The target is an SCP domain-containing protein from the parasitic nematode Haemonchus placei. The site spans a helical face, the adjoining strands and a loop near the N-terminus.

Target sequence: MYTNDLVWSDEWAKKALDWAKSPEYSENVDPDLVVAGRRLIDNASDKPVWKKILDVLEDQFDEAEAELESLPPGTVYGCSGYMGTRNTKDDYVTAVCLYEKQ

The binder is a 117-residue nanobody, numbered sequentially rather than by an antibody scheme.

Starting sequence: QVQLVESGGGLVQAGDSLRLSCAASGRTSLIKSMGWFRQAPGKERERVASILMFGWFTDYADSVKGRFTISRDNAKRTLYLQMNTLKPEDTAVYYCAAIDYKKQEYWGQGTQVTVSS

Here is the predicted structure of the unmutated complex.
Amino acid sequence: MYTNDLVWSDEWAKKALDWAKSPEYSENVDPDLVVAGRRLIDNASDKPVWKKILDVLEDQFDEAEAELESLPPGTVYGCSGYMGTRNTKDDYVTAVCLYEKQ
Amino acid sequence: QVQLVESGGGLVQAGDSLRLSCAASGRTSLIKSMGWFRQAPGKERERVASILMFGWFTDYADSVKGRFTISRDNAKRTLYLQMNTLKPEDTAVYYCAAIDYKKQEYWGQGTQVTVSS
């Protein structure tokens, strides 16, 4: 009777990873909703890395609340993240969730 | 909105392994992090391991690094904790926990793990 809200898709998770690694990838996919963000990590902060990542993720989902709440049951989705360096000094985190209504 | 049910606890000997499971139901797509916590009698609940964003990042308390592995099967909405090389100090009730994007916390009822020397 009560189904879980959305349906995980490994295929959309791979697309989310490709998007997180290269924002230009967005030209090759057409999801119904994108929740994505990229933030530089404050390397000078003494916070553990996982807390720094969580801080970035929290803001990004809060900004998309209305869209997330409106997705119909059975929407297919996948999420991934990427942590990398733009140059030798800057670390960043990108997190991407992609949603496709059925 | 989210319900969590742990299983897999039991009585084992030091050096043994156990795998805990946590079945999640409800609006699980809105969960930003999940984790395992434990509480020994008379002590405060402590974080054991965390998993972010459906599995792409994991983190562990120092006391369990190298021995415990957190993982998630997103299609089955199940969180796991593989506990290897168990020690008597790992004895506790283990709780599955989740936090959604509105910072609402959800907790299971817990599963007892007892490690005898």
């Amino acid at each position: 009777m009560y189904t879980n809200d959305l349906v995980w898709s490994d295929e959309w998770a791979k697309k989310a990873l490709d998007w997180a690694k290269s924002p230009e990838y967005s030209e090759n996919v057409d999801p119904d909703l994108v929740v994505a963000g990229r933030r530089l990590i404050d390397n000078a902060s003494d916070k553990p890395v996982w807390k720094k990542i969580l801080d970035v993720l929290e803001d990004q989902f809060d900004e998309a609340e209305a869209e997330l709440e409106s997705l119909p049951p059975g929407t297919v989705y996948g999420c991934s993240g990427y942590m990398g360096t733009r140059n030798t000094k800057d670390d960043y985190v990108t997190a991407v969730c992609l949603y496709e209504k059925q | 909105q989210v319900q969590l049910v742990e299983s897999g606890g039991g009585l084992v000997q030091a050096g043994d392994s156990l795998r805990l499971s946590c079945a999640a139901s409800g609006r699980t797509s809105l969960i930003k992090s999940m984790g395992w916590f434990r509480q020994a009698p008379g002590k405060e609940r402590e974080r054991v391991a965390s998993i972010l964003m459906f599995g792409w990042f994991t983190d562990y308390a120092d006391s369990v690094k190298g021995r415990f592995t957190i993982s998630r099967d997103n299609a089955k909405r199940t969180l796991y904790l593989q506990m290897n090389t168990l020690k008597p100090e790992d004895t506790a009730v283990y709780y599955c926990a989740a936090i959604d994007y509105k910072k609402q916390e959800y907790w299971g009822q817990g599963t007892q793990v007892t490690v005898s020397s």

All structures and changes in binding described here are computed, not measured.

## Round 1: T28E

Binder T28, in CDR1, grazes target D5. With T28E in place, the nanobody is predicted to bind far worse than the starting design. No reliable pose emerges, but repulsion between the new carboxylate and D5 is a possible cause.

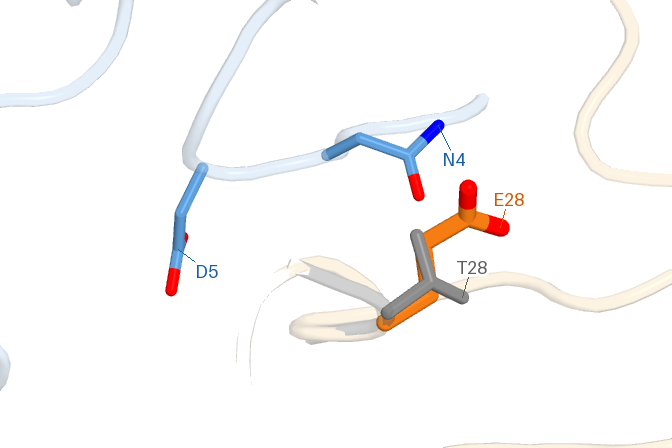
T28E near target N4 and D5, with the old side chain gray, the new one orange and target residues blue. Throughout, dashed lines are the polar contacts of just the one model drawn; some don't hold up in repeat predictions, and the text doesn't count them.

## Round 2: K32Y

K32 in CDR1 lies against target L54 and forms a salt bridge with E58. Predicted binding after K32Y is stronger, and this variant becomes the current lead. The tyrosine rests on target F61. The gain may owe more to removing lysine from a largely nonpolar surface than to adding a ring.

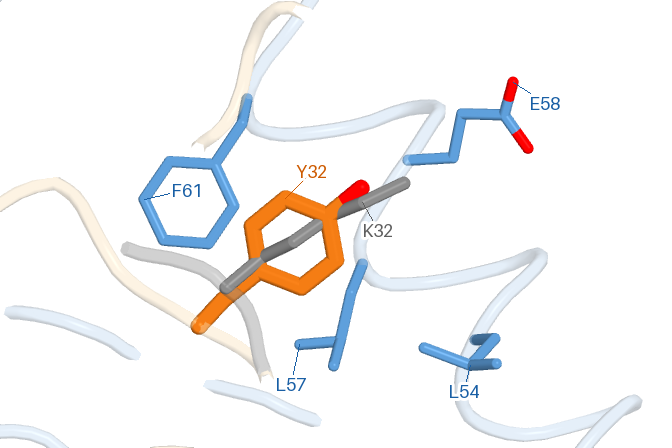
K32Y with target L54, L57, E58 and F61.

## Round 3: G26R

G26 in CDR1 makes marginal contact with target N4. If we introduce G26R, we expect much looser binding than with the current lead. The complex cannot be modelled with confidence; the loop may need glycine's flexibility or small size.

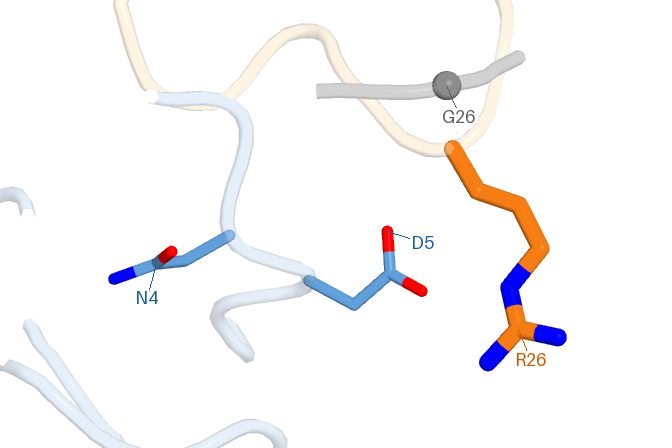
G26R beside target N4 and D5.

## Round 4: W56G

W56 in CDR2 covers target I53, S80, G81, Y82, M83 and V93, and hydrogen bonds to the G81 backbone. With W56G, the binder is predicted to bind far worse. No dependable pose remains, probably because glycine cannot replace a ring that bridges helix and strands.

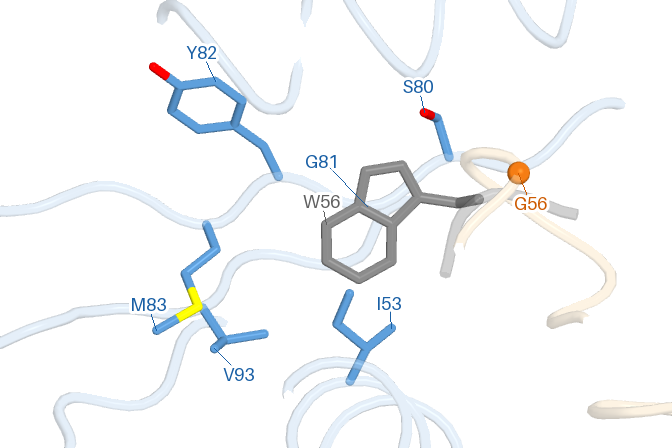
W56G with target I53, S80 to M83 and V93.

## Round 5: F57S

F57 in CDR2 sits against target W50 and I53. Computed binding after F57S is much weaker. The binder's placement becomes uncertain, and a small polar serine would likely leave this hydrophobic patch uncovered.

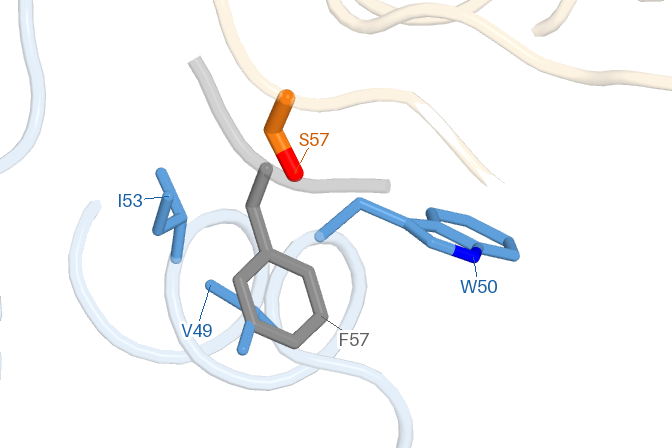
F57S near target V49, W50 and I53.

## Round 6: L52M

L52 in CDR2 also contacts target W50 and I53. Introducing L52M gives much looser predicted binding. There is no trustworthy pose to explain so large an effect, though leucine's branched shape may matter.

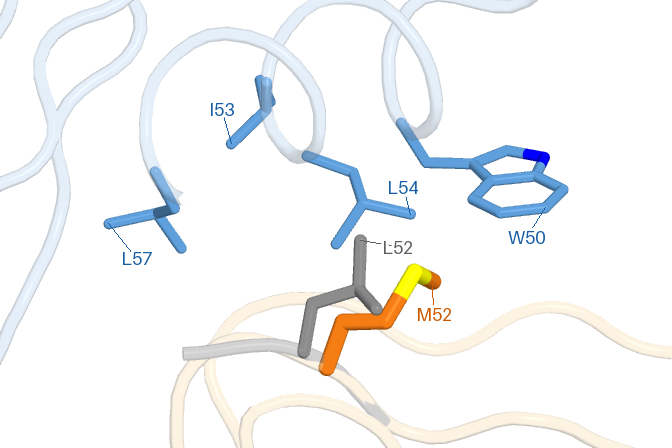
L52M with target W50, I53, L54 and L57.

## Round 7: M53L

M53 in CDR2 reaches between target helix residues L57 and F61 and strand residues C79 and A95. With M53L in place, the binder is predicted to bind far better, making K32Y+M53L the current lead. Leucine contacts target L57, C79, S80 and A95, while binder Y32 gains contact with target E58. A compact, less flexible side chain plausibly suits this nonpolar pocket.

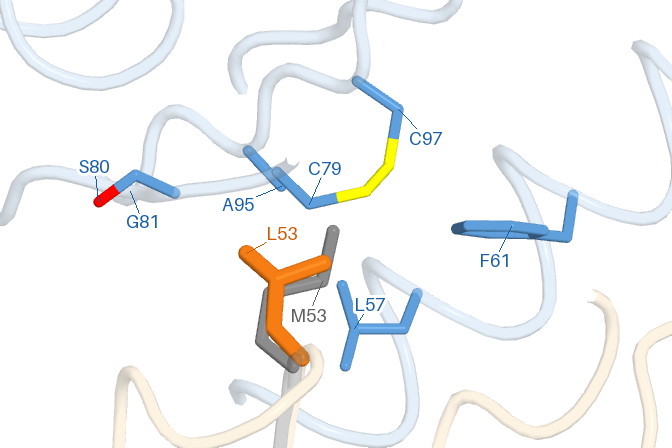
M53L among target L57, F61, C79, S80 and A95.

## Round 8: F54L

F54 in CDR2 nestles against target W8, Y77 and C79. Modelled binding after F54L is much weaker. Leucine keeps W8 and Y77 but loses C79, and binder T28 and S29 lose hydrogen bonds to target D5. The phenyl ring may fill this aromatic corner in a way that also steadies CDR1.

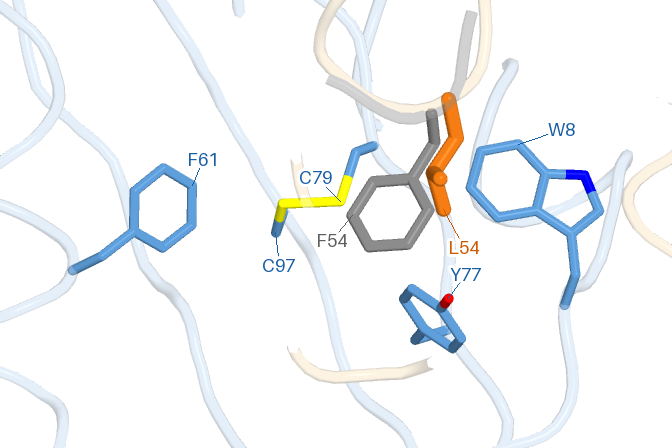
F54L with target W8, Y77 and C79.

## Round 9: Y101F

Y101 in CDR3 lies along target F61, E65 and E69, and hydrogen bonds to E69. If we introduce Y101F, we expect much looser binding. The pose shifts, placing the ring against target L54, L57, E58 and F61. Binder R27 and L53 gain contacts, but T28 and S29 lose hydrogen bonds to target D5. The tyrosine hydroxyl probably helps hold the binder in register.

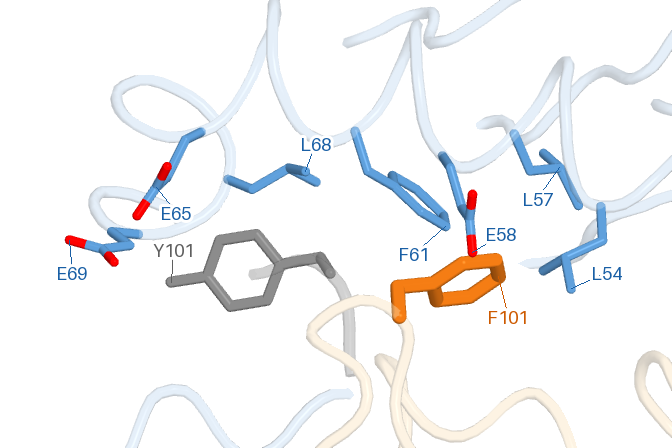
Y101F with target L54, L57, E58, F61, E65 and E69.

## Round 10: L53Y

Binder L53 occupies the pocket lined by target L57, C79, S80 and A95. With L53Y, the nanobody is predicted to bind far worse. Tyrosine contacts target I53, V56 and A95 and hydrogen bonds to the I53 backbone, while CDR1 loses hydrogen bonds to target D5. The long, polar-tipped ring seems unable to sit where leucine does.

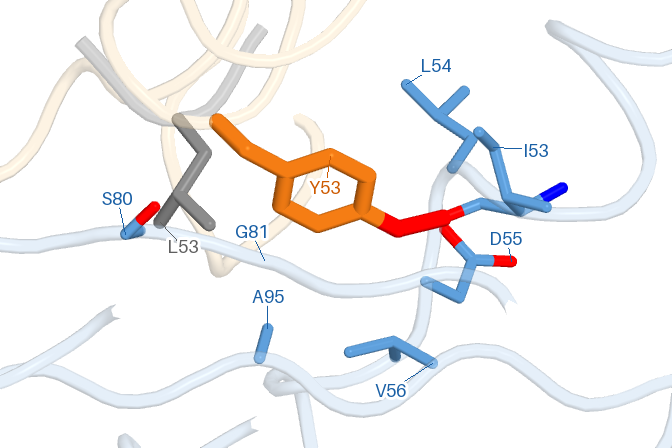
L53Y near target I53, V56, S80 and A95.

## Round 11: Y32N

In the current lead, binder Y32 touches target L54, L57, E58 and F61. Predicted binding after Y32N is about the same, and the swap is not kept. Asparagine only brushes L57 and F61, suggesting that the ring's packing adds little net benefit.

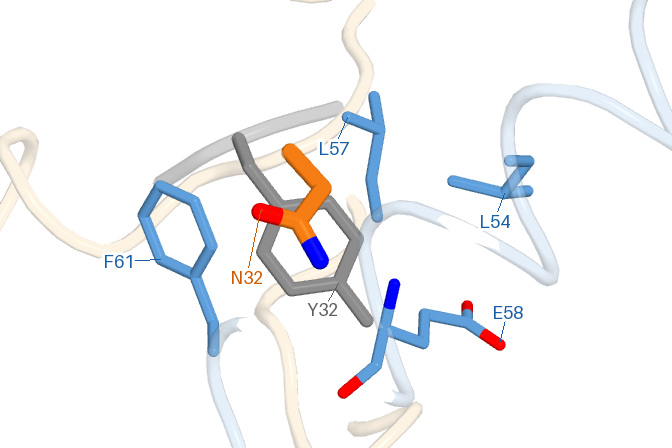
Y32N with target L54, L57, E58 and F61.

## Round 12: L53F

This swap replaces binder L53, which contacts target L57, C79, S80 and A95. Introducing L53F gives looser predicted binding. Phenylalanine keeps those partners and adds target F61, V96 and C97. Binder S33 and Y101 also gain contacts, while Y32 loses target L54, L57 and E58. The extra bulk may disturb the surrounding fit despite touching more of the pocket.

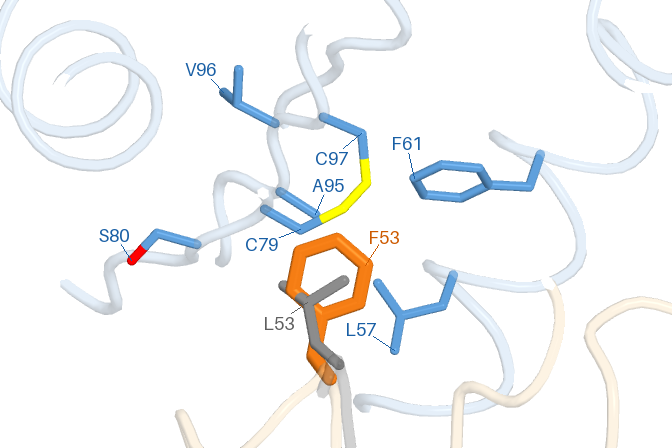
L53F among target L57, F61, C79, S80 and A95 to C97.

## Round 13: Y32G

Y32G removes the binder side chain that lies over target L54, L57, E58 and F61. With it in place, the binder is predicted to bind about equally well, and the current lead stands. Glycine makes no persistent target contact, which suggests that the rest of the interface holds without a side chain here.

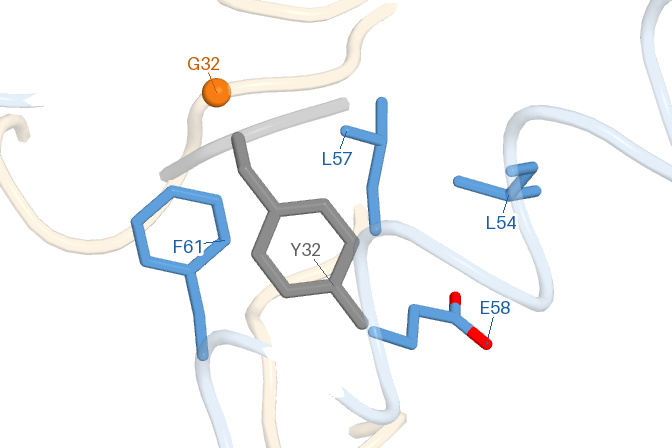
Y32G beside target L54, L57, E58 and F61.

## Round 14: W56G

W56G is now tried in the K32Y+M53L background, where binder W56 still spans target I53, S80 to M83 and V93 and bonds to the G81 backbone. Computed binding after the swap is much weaker. Again no reliable pose emerges, so leucine at binder position 53 apparently cannot compensate for the missing indole.

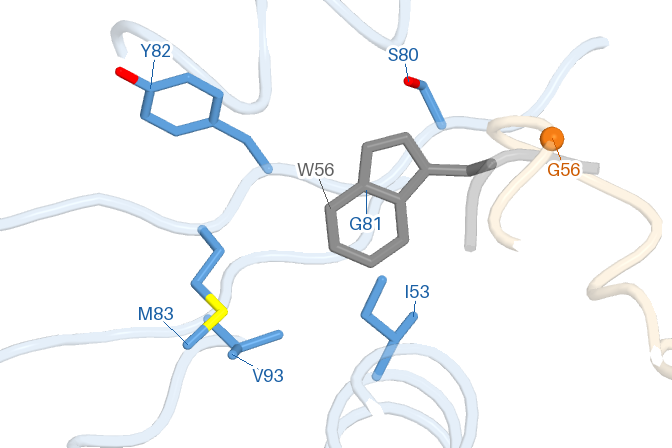
W56G near target I53, S80 to M83 and V93.

## Round 15: D59M

D59 in CDR2 touches target W50 and hydrogen bonds to it. If we introduce D59M, we expect much looser binding. The pose is unresolved, but methionine is probably a poor substitute for a carboxylate as partner to the indole NH.

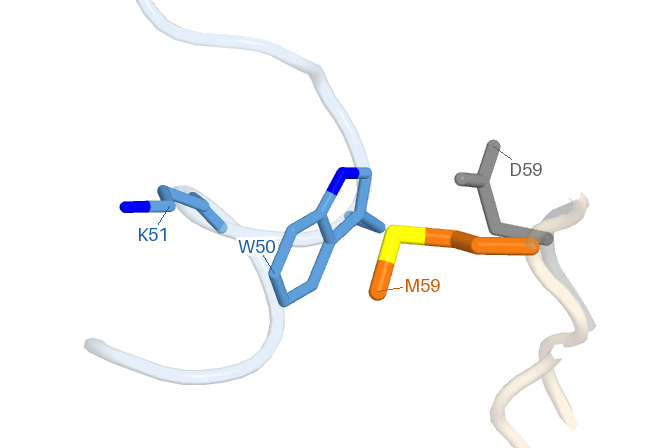
D59M laid onto the earlier design's pose, with target W50 and K51.

## Round 16: Y32S

Binder Y32, resting on target L54, L57, E58 and F61, is swapped for serine. With Y32S in place, predicted binding is about the same, and tyrosine stays. Serine contacts only F61, and binder W56 loses contact with target S80. The position seems to accept uncharged residues of very different sizes.

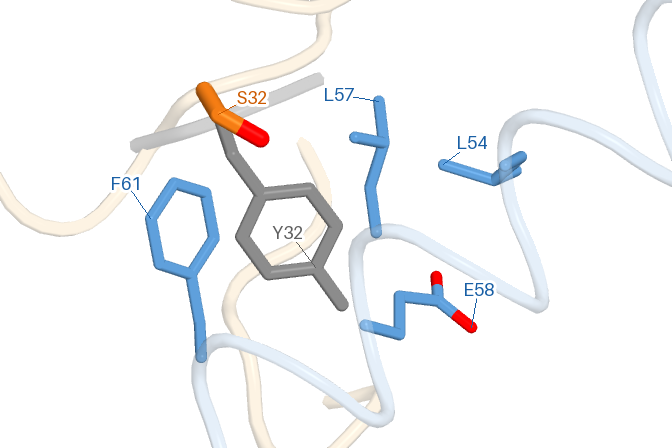
Y32S with target L54, L57, E58 and F61.

## Round 17: D59E

D59E lengthens by one methylene the binder side chain that hydrogen bonds to target W50. Modelled binding after the swap is much weaker. Glutamate only skims W50 and the pose shifts: binder L53 gains target W50, I53 and L54, while T28 and S29 lose hydrogen bonds to target D5. Since the charge is unchanged, aspartate's shorter reach likely matters.

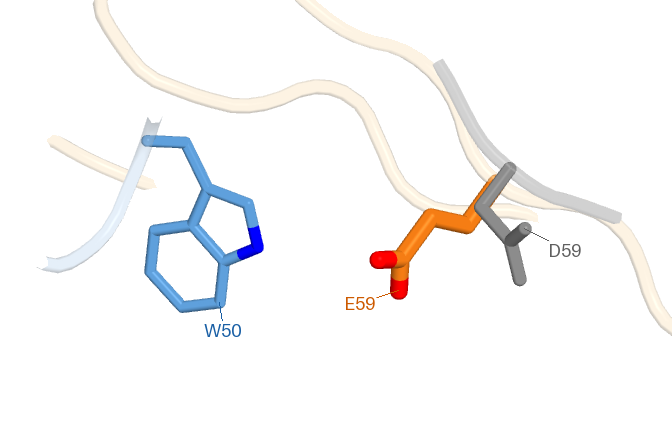
D59E beside target W50, with the old binder laid onto the new pose.

## Final design and target preferences

The best design is K32Y+M53L, which is predicted to bind far better than the start and has a confidently modelled interface.

Final sequence: QVQLVESGGGLVQAGDSLRLSCAASGRTSLIYSMGWFRQAPGKERERVASILLFGWFTDYADSVKGRFTISRDNAKRTLYLQMNTLKPEDTAVYYCAAIDYKKQEYWGQGTQVTVSS

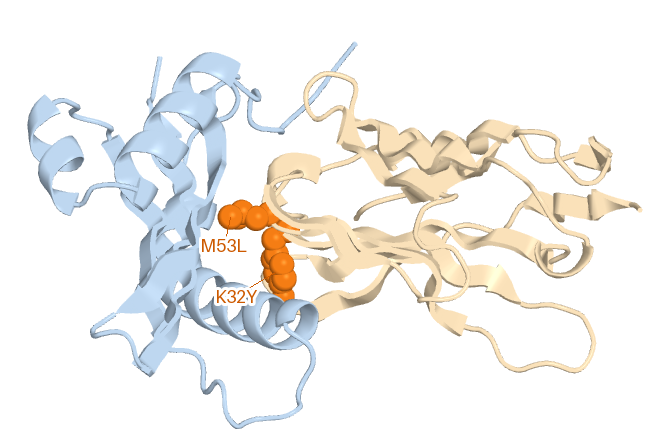
The final complex, with the target pale blue, the binder pale orange and the K32Y+M53L side chains as orange spheres.

The predictions favor a closely fitted hydrophobic CDR2 between the target's helical face and strands. Binder L52 and F57 cover target W50 and I53, binder F54 meets target W8, Y77 and C79, and binder W56 lies across the strands around target G81. At binder position 53, leucine is preferred to methionine, phenylalanine and tyrosine.

Around this core, the predictions favor well-placed hydrogen bonds: binder D59 to target W50, binder Y101 to target E69, and binder T28 and S29 to target D5. Binder R77 and K102 add salt bridges, although neither is varied here. Position 32 is permissive, with tyrosine favored over lysine and roughly matched by asparagine, serine and glycine.

The changes predicted to weaken binding, and so to avoid, are shrinking the CDR2 aromatics, putting a ring at position 53, and placing arginine at 26 or glutamate at 28. The same holds for L52M, D59E and Y101F, which look conservative but alter a side chain's shape, reach or hydrogen bonding.